A binder for this site on 7,8-dihydroneopterin aldolase from Chitinophagaceae faced a mixed chemical problem. Aromatic rings and small hydrophobic side chains lay beside a helical stretch bearing glutamates and threonines. Covering such a surface means shielding its greasy parts from water without stranding the polar groups next to them.

Target sequence: MYSIHLNNCRFYAFHGMHEEETTVGAPFEVSLRADFEVESAIKSLKETINYVEVFDCVRSHFGRAVPLLETLARQIVDDVYQLDPRIRKIEINIVKLNPPIAGFTGTIGVSYAKTF

The starting design was a helical minibinder of 66 residues: SPDAREVARVAALLARALDRSDNVKATTQAFPQDFWNRHQDNLAMVDRFQEAVRRVLREHRRRMAQ

Predicted starting complex, target first:
């Protein structure tokens, strides 16, 4: 079983519930792993997952703000699965790097995994 | 610095866009995507711009209250 990785992809977006989150925005960092099955050793682009399509799918979710990162993670995972039926598992990690929360100096993130 | 001047220029464009808009949230979310596409890996530029946007929004809110 092979895996493809999108590692540390950066997007500026407006996900969140607080007004500053949805008006000022924040940088996000996304990592995704998709595990997939093929019958033989990979020799061509048709035999692997199209990681450009995966990236474009992920990127599109950062153009439309949602209140909860858990919802965002699930929506991305479900949409990425629709790209290729050979996918058996997706893991995603989403981090908001500079959350505009008073008194908070860290980062906020979610992880989600789904087996198909 | 060149970075501070670029942030100030983009912030001024945002302020003008807000003056023409009835929807603050939609305006800030759509603007300035080109700036983010160029600078999203540069945390110092991100921090400068976030602060500039806060200032623009505070001033806009103050003007609307008058």
């Amino acid at each position: 079983m092979y895996s493809i990785h999108l590692n540390n992809c950066r997007f500026y977006a407006f996900h969140g519930m607080h007004e500053e989150e949805t008006t000022v925005g924040a940088p996000f960092e996304v990592s995704l792993r998709a595990d997939f099955e093929v019958e033989s050793a990979i020799k061509s682009l048709k035999e692997t997952i199209n990681y450009v399509e995966v990236f474009d799918c992920v990127r599109s979710h950062f153009g439309r703000a949602v209140p909860l990162l858990e919802t965002l993670a699930r929506q991305i995972v479900d949409d990425v699965y629709q790209l290729d039926p050979r996918i058996r598992k997706i893991e995603i990690n989403i981090v908001k790097l500079n959350p505009p929360i008073a008194g908070f100096t860290g980062t906020i993130g979610v992880s989600y995994a789904k087996t198909f | 610095s060149p970075d501070a001047r670029e942030v100030a220029r983009v912030a001024a464009l945002l302020a003008r866009a807000l003056d023409r808009s009835d929807n603050v949230k939609a305006t800030t979310q759509a603007f300035p995507q080109d700036f983010w596409n160029r600078h999203q890996d540069n945390l110092a530029m991100v921090d400068r711009f976030q602060e500039a946007v806060r200032r623009v929004l505070r001033e806009h809110r103050r003007r609307m209250a008058q």

All structures and binding effects described here were computed, and none was measured. Each candidate carried one substitution, chosen by a script, and was compared with the incumbent, the best design up to that point.

## Candidate 1: Thr28→Tyr

Thr28, in the binder's second helix, formed a hydrogen bond with the backbone of target Thr23. Thr28→Tyr was predicted to make the design bind worse and was discarded. The tyrosine rested against Thr23 without that bond. A bulky ring may have fitted poorly where the binder came so close to the target's backbone.

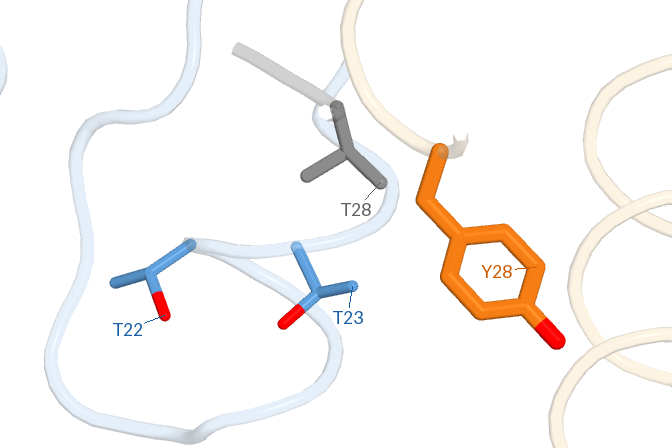
Thr28→Tyr beside target Thr22 and Thr23, with the old side chain gray, the new one orange and target residues blue. Here and below, any dashes link polar atoms that lie close in one sampled model; the description keeps to bonds found in a majority of the models.

## Candidate 2: Leu43→Phe

Leu43→Phe enlarged a residue in the binder's third helix that only grazed target Arg10. With it in place, the binder appeared to match the incumbent in predicted affinity, so leucine stayed.

The ring reached target Pro27 and Leu97. Elsewhere, binder Lys25 gained a hydrogen bond to target Thr22, binder Thr28 traded its bond to target Thr23 for packing, and binder Leu57 lost contact with Thr23. These gains and losses may have cancelled out.

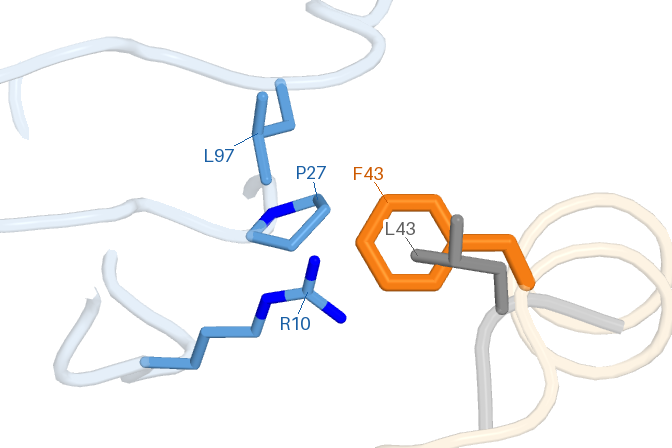
Leu43→Phe with target Arg10, Pro27 and Leu97.

## Candidate 3: Gln50→Ser

Gln50, in the binder's third helix, lay against target Val24 and hydrogen-bonded to target Asn98 and the backbone of Gly25. Relative to the incumbent, Gln50→Ser greatly weakened the predicted association and was rejected. The candidate could not be placed reliably on the target. Serine, though still polar, was probably too short to span the gap that glutamine had filled.

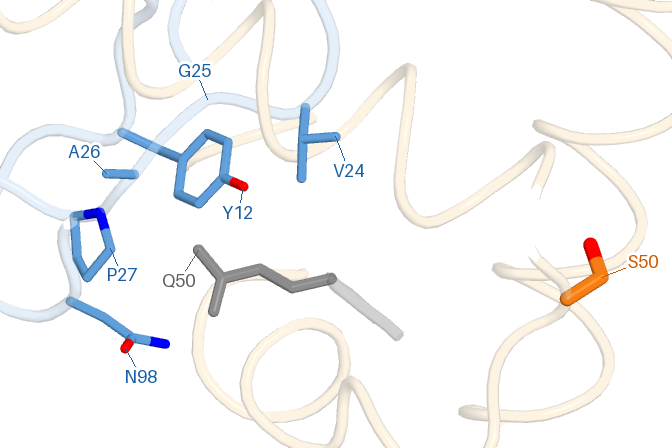
Gln50→Ser laid onto the earlier pose, near target Val24, Gly25 and Asn98.

## Candidate 4: Val53→Asp

One turn further along the same helix, binder Val53 made a hydrophobic contact with target Val24. Val53→Asp sharply weakened computed binding, and valine was retained. No dependable model of the complex emerged. A likely explanation was the cost of stripping water from a carboxylate next to a nonpolar side chain that offered nothing in return.

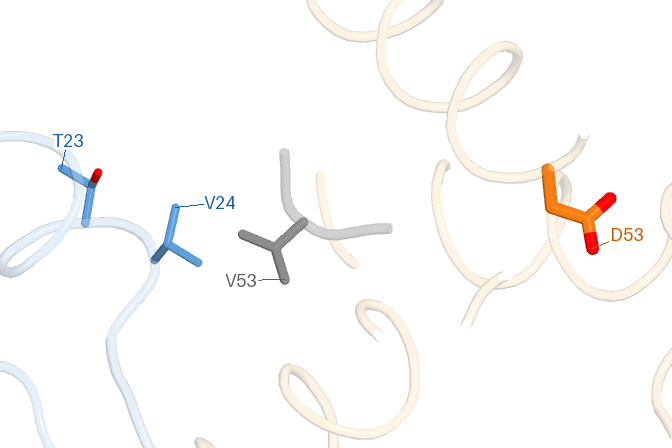
Val53→Asp overlaid on the earlier pose, beside target Thr23 and Val24.

## Candidate 5: Leu57→Phe

Leu57, also in the binder's third helix, leaned on target Thr23. Introduced into the binder, Leu57→Phe gave a lower predicted affinity and was dropped.

The ring still touched Thr23. Binder Thr28 and Phe49 gained contacts with target Phe14 and Tyr12, respectively, and binder Arg61 formed a salt bridge with target Glu19. However, binder Thr28 and Gln29 both lost their hydrogen bonds to the target's backbone. The larger side chain may have nudged the second helix out of position.

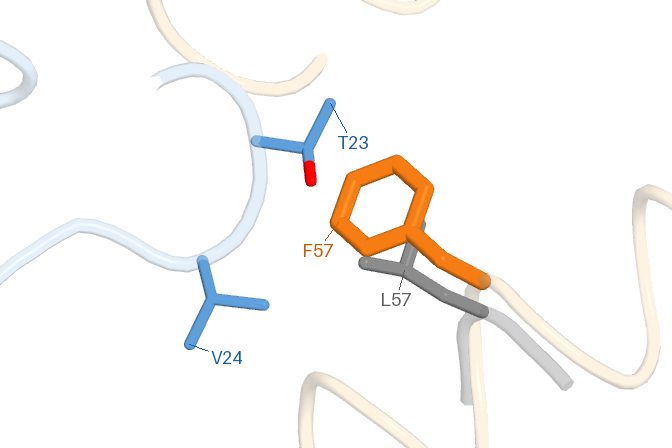
Leu57→Phe with target Thr23 and Val24.

## Candidate 6: Gln29→Leu

Gln29, in the binder's second helix, touched target Phe14 and hydrogen-bonded to the backbone of target Thr22. As modelled, Gln29→Leu was a loss for binding, and the incumbent stood. Leucine preserved the Phe14 contact, and binder Phe49 met target Tyr12, but the hydrogen bond was gone. This suggested that hydrophobic contact alone could not replace the polar link.

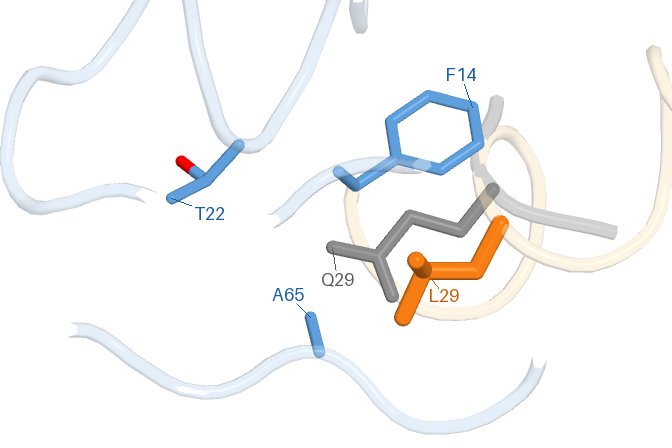
Gln29→Leu with target Phe14, Thr22 and Ala65.

## Candidate 7: Asp3→Glu

Asp3 sat in the binder's first helix and had no lasting contact with the target. Asp3→Glu was predicted to make the design bind better, and this candidate became the incumbent.

Glutamate likewise stayed clear of the target. Binder Lys25 gained a hydrogen bond to target Thr22, and binder Leu43 met target Leu97. At target Thr23, binder Thr28 switched from hydrogen bonding to packing, while binder Leu57 lost contact. Similar shifts had accompanied Leu43→Phe without benefit, so the contacts did not explain the gain.

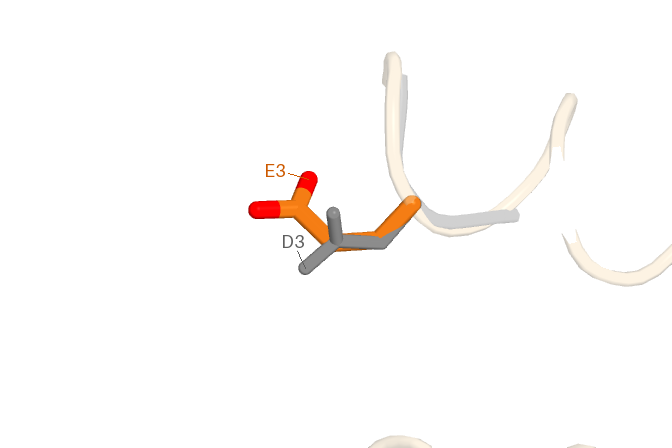
Asp3→Glu, with the old binder laid onto the new pose and no target residue near enough to draw.

## Candidate 8: Gln50→Met

In the new incumbent, binder Gln50 still touched target Val24 and bonded to the backbone of Gly25. With Gln50→Met in place, the modelled binder appeared to outbind the incumbent, and the substitution was carried forward alongside Glu3.

Methionine lay across target Ala26, Pro27 and Asn98, while binder Leu43 parted from target Leu97. Read together with the serine result, this implied that reach and packing mattered more here than hydrogen bonding. A long, flexible, nonpolar chain could fill the space at little cost in shedding water.

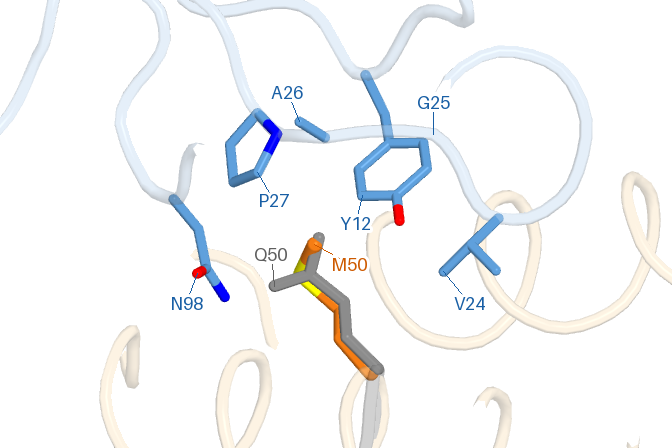
Gln50→Met among target Val24, Gly25, Ala26, Pro27 and Asn98.

## Candidate 9: Trp36→Asp

Trp36, in the binder's second helix, covered the target's strand residues Arg10, Phe11, Tyr12 and Pro27. Relative to the incumbent, Trp36→Asp severely weakened the computed association and was rejected. The binder's placement became uncertain. A small, charged side chain presumably could not replace the broad face of the indole ring, even with an arginine nearby on the target.

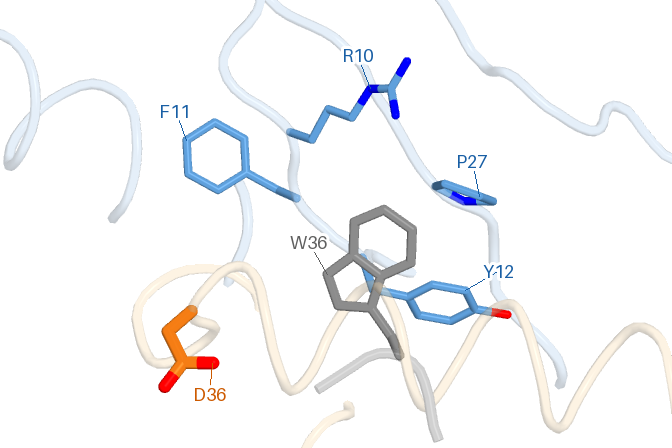
Trp36→Asp laid onto the earlier pose, with target Arg10, Phe11, Tyr12 and Pro27.

## Candidate 10: Pro32→Met

Pro32, within the binder's second helix, rested on target Tyr12. Pro32→Met improved predicted binding and joined Glu3 and Met50 in the incumbent.

Met32 touched target Tyr12, Phe14 and Val24. Binder Met50 gained contact with Val24 as binder Val53 lost it, and binder Gln29 no longer pressed on target Thr23. The benefit could have come from the wider contact or from removing proline, which lacks a backbone amide hydrogen and tends to distort helices.

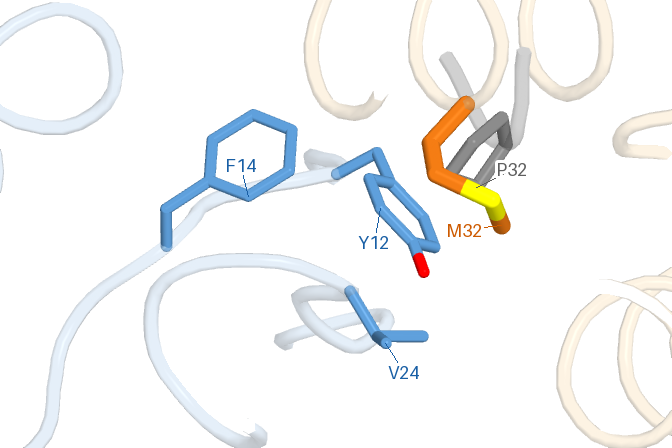
Pro32→Met with target Tyr12, Phe14 and Val24.

## Candidate 11: Thr28→Asp

Binder Thr28 now sat against target Thr23 without its original hydrogen bond. Introducing Thr28→Asp left the predicted affinity badly compromised, so threonine stayed. The binder adopted a different pose, in which aspartate had no stable partner on the target. Together with the tyrosine result, this pointed to a close-fitting position that suited a small, uncharged residue.

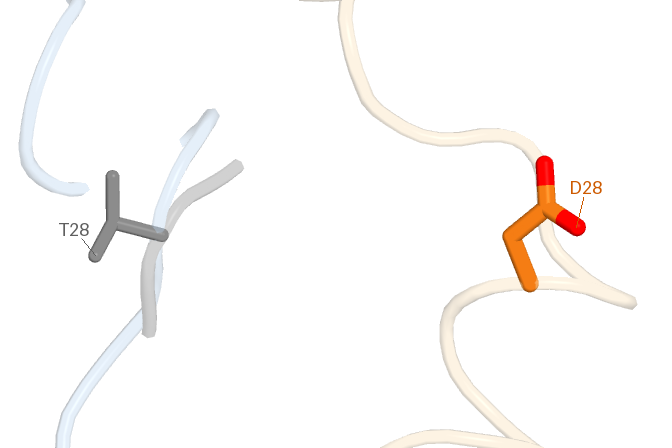
Thr28→Asp, with the old binder laid onto the new pose and no target residue close enough to show.

## Candidate 12: Arg61→Phe

Arg61, late in the binder's third helix, only brushed target Glu20. Judged by the prediction, Arg61→Phe was a non-event for binding and was not adopted. Phenylalanine found no persistent contact, although binder Leu57 returned to target Thr23. The position probably lay too far toward the rim for either charge or aromatic surface to count for much.

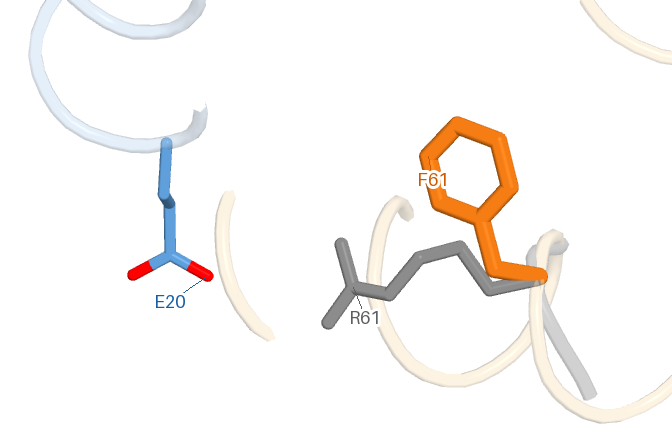
Arg61→Phe with target Glu20.

## Candidate 13: Met32→Ala

Met32→Ala trimmed the binder side chain that spanned target Tyr12, Phe14 and Val24. The candidate was predicted to bind about as well as the incumbent, which kept its methionine.

Alanine still touched both aromatic residues, and binder Val53 resumed contact with target Val24. Since a methyl group sufficed, the earlier gain at this position probably owed more to the removal of proline than to methionine's length.

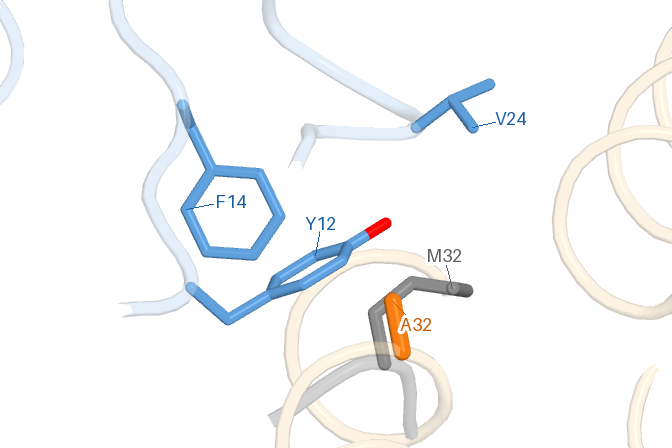
Met32→Ala with target Tyr12, Phe14 and Val24.

## Candidate 14: Gln29→His

Binder Gln29 still paired its contact on target Phe14 with a hydrogen bond to the backbone of Thr22. With Gln29→His in place, the binder roughly matched the incumbent's computed affinity, and glutamine was retained.

Histidine preserved both interactions and also touched target Thr23. Binder Gln33 bonded to the backbone of target Tyr12, binder Leu57 met target Thr23, and binder Lys25 lost its packing against target Thr22. Unlike leucine, histidine could supply the hydrogen bond, which plausibly explained why it was tolerated.

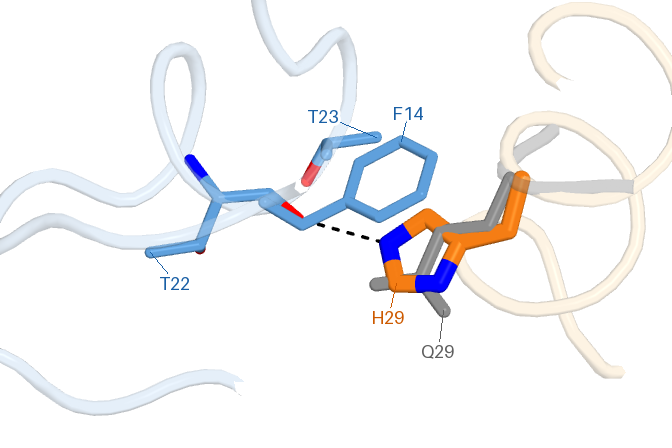
Gln29→His with target Phe14, Thr22 and Thr23.

## Candidate 15: Lys25→Leu

Lys25, in the binder's second helix, formed a salt bridge with target Glu19, hydrogen-bonded to target Thr22 and lay along both Thr22 and Thr23. Relative to the incumbent, Lys25→Leu left the modelled association essentially unaltered and was not kept. Leucine held only the Thr23 contact. Lysine's polar interactions may have been worth little because water competes well for such groups at an interface's edge.

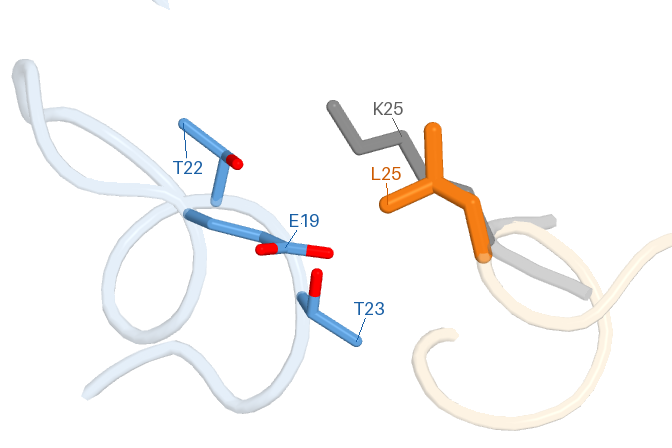
Lys25→Leu with target Glu19, Thr22 and Thr23.

## Candidate 16: Gln33→Lys

Gln33, in the binder's second helix, made only glancing contact with target Tyr12 and Phe14. Gln33→Lys had no clear effect on predicted binding, and the incumbent remained. Lysine settled against Phe14, perhaps through its hydrocarbon stem with the charge left in water, an arrangement that apparently added little.

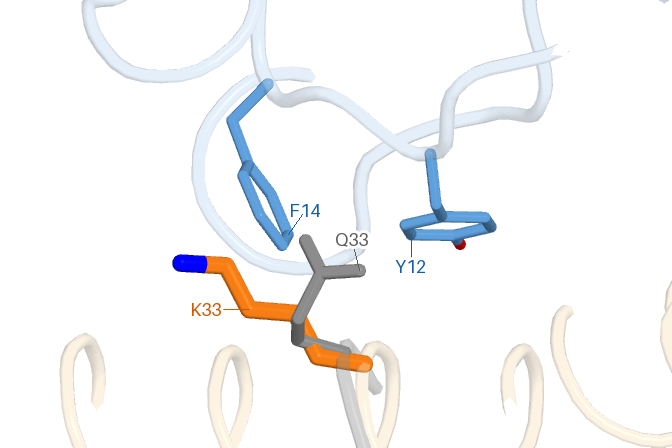
Gln33→Lys with target Tyr12 and Phe14.

## Candidate 17: Lys25→Arg

Lys25→Arg preserved the positive charge of the binder residue that engaged target Glu19, Thr22 and Thr23. Once it was introduced, the expected affinity was conserved, and lysine stayed. Arginine hydrogen-bonded to Thr22, including its backbone, but made no salt bridge with Glu19. This supported the inference that the bridge was dispensable.

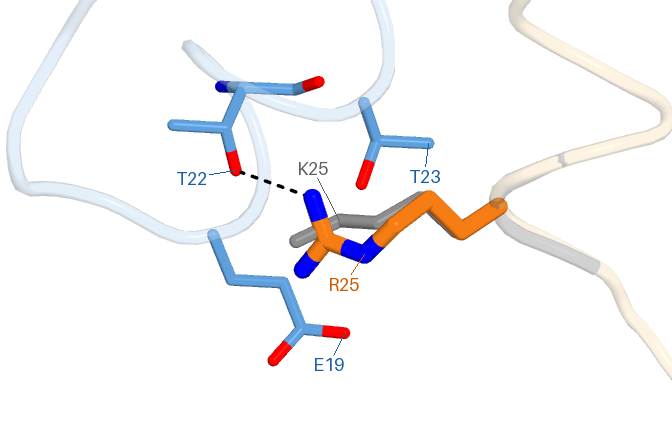
Lys25→Arg beside target Glu19, Thr22 and Thr23.

## Candidate 18: Lys25→Met

Lys25→Met placed a neutral, unbranched chain where the binder's lysine had reached target Glu19, Thr22 and Thr23. On the computed evidence, it was neither a gain nor a loss for binding, and the incumbent was unchanged. Like leucine, methionine touched only Thr23. The position seemed to accept charged and nonpolar side chains alike.

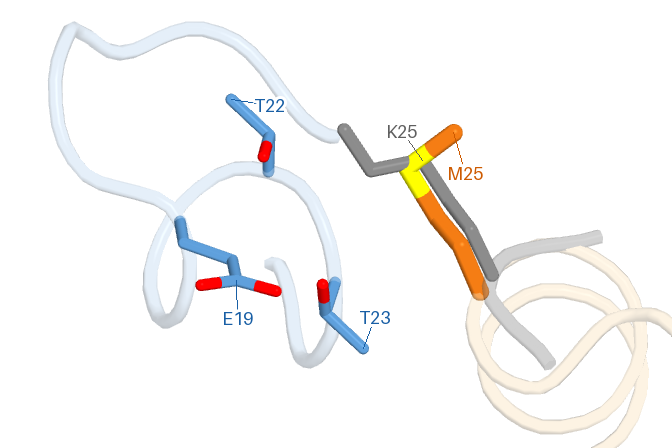
Lys25→Met near target Glu19, Thr22 and Thr23.

## What the predictions favored

The best design overall carried Asp3→Glu + Pro32→Met + Gln50→Met: SPEAREVARVAALLARALDRSDNVKATTQAFMQDFWNRHQDNLAMVDRFMEAVRRVLREHRRRMAQ

It was predicted to bind far better than the starting design, and its interface was modelled with confidence.

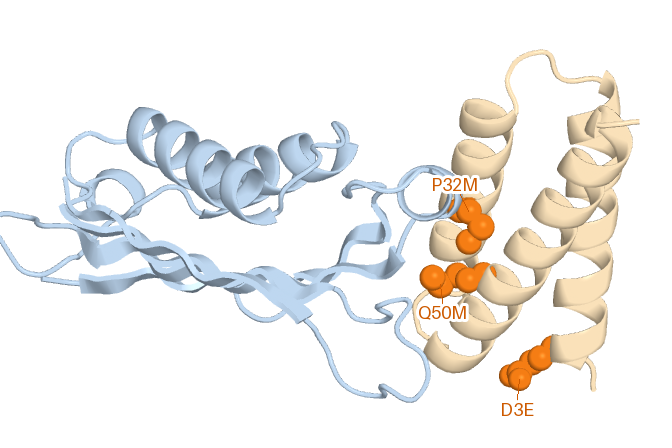
The whole final complex, with the target pale blue, the binder pale orange and the substituted side chains Glu3, Met32 and Met50 as orange spheres.

The predictions favored a hydrophobic center built from the binder's second and third helices. Binder position 36 appeared to need a broad ring such as tryptophan over target Arg10, Phe11, Tyr12 and Pro27. Position 50 called for a long side chain, with methionine the best of those tried, against target Val24, Ala26 and Pro27. At position 32, facing target Tyr12 and Phe14, methionine improved on proline, and alanine served about as well as methionine.

Along the target's helical stretch, the models favored a small, neutral threonine at binder position 28 and, at position 29, a glutamine or histidine able to bond to the backbone of target Thr22. Binder Arg54 kept a salt bridge with target Glu20, but its value was never tested. Binder positions 25, 33, 43 and 61 tolerated the substitutions tried, and the benefit of Glu3 remained unexplained.

The predicted choices to avoid in the binder were aspartate at positions 28, 36 and 53, bulky aromatic rings at 28 and 57, a short side chain at 50, proline at 32, and a side chain unable to hydrogen-bond at 29.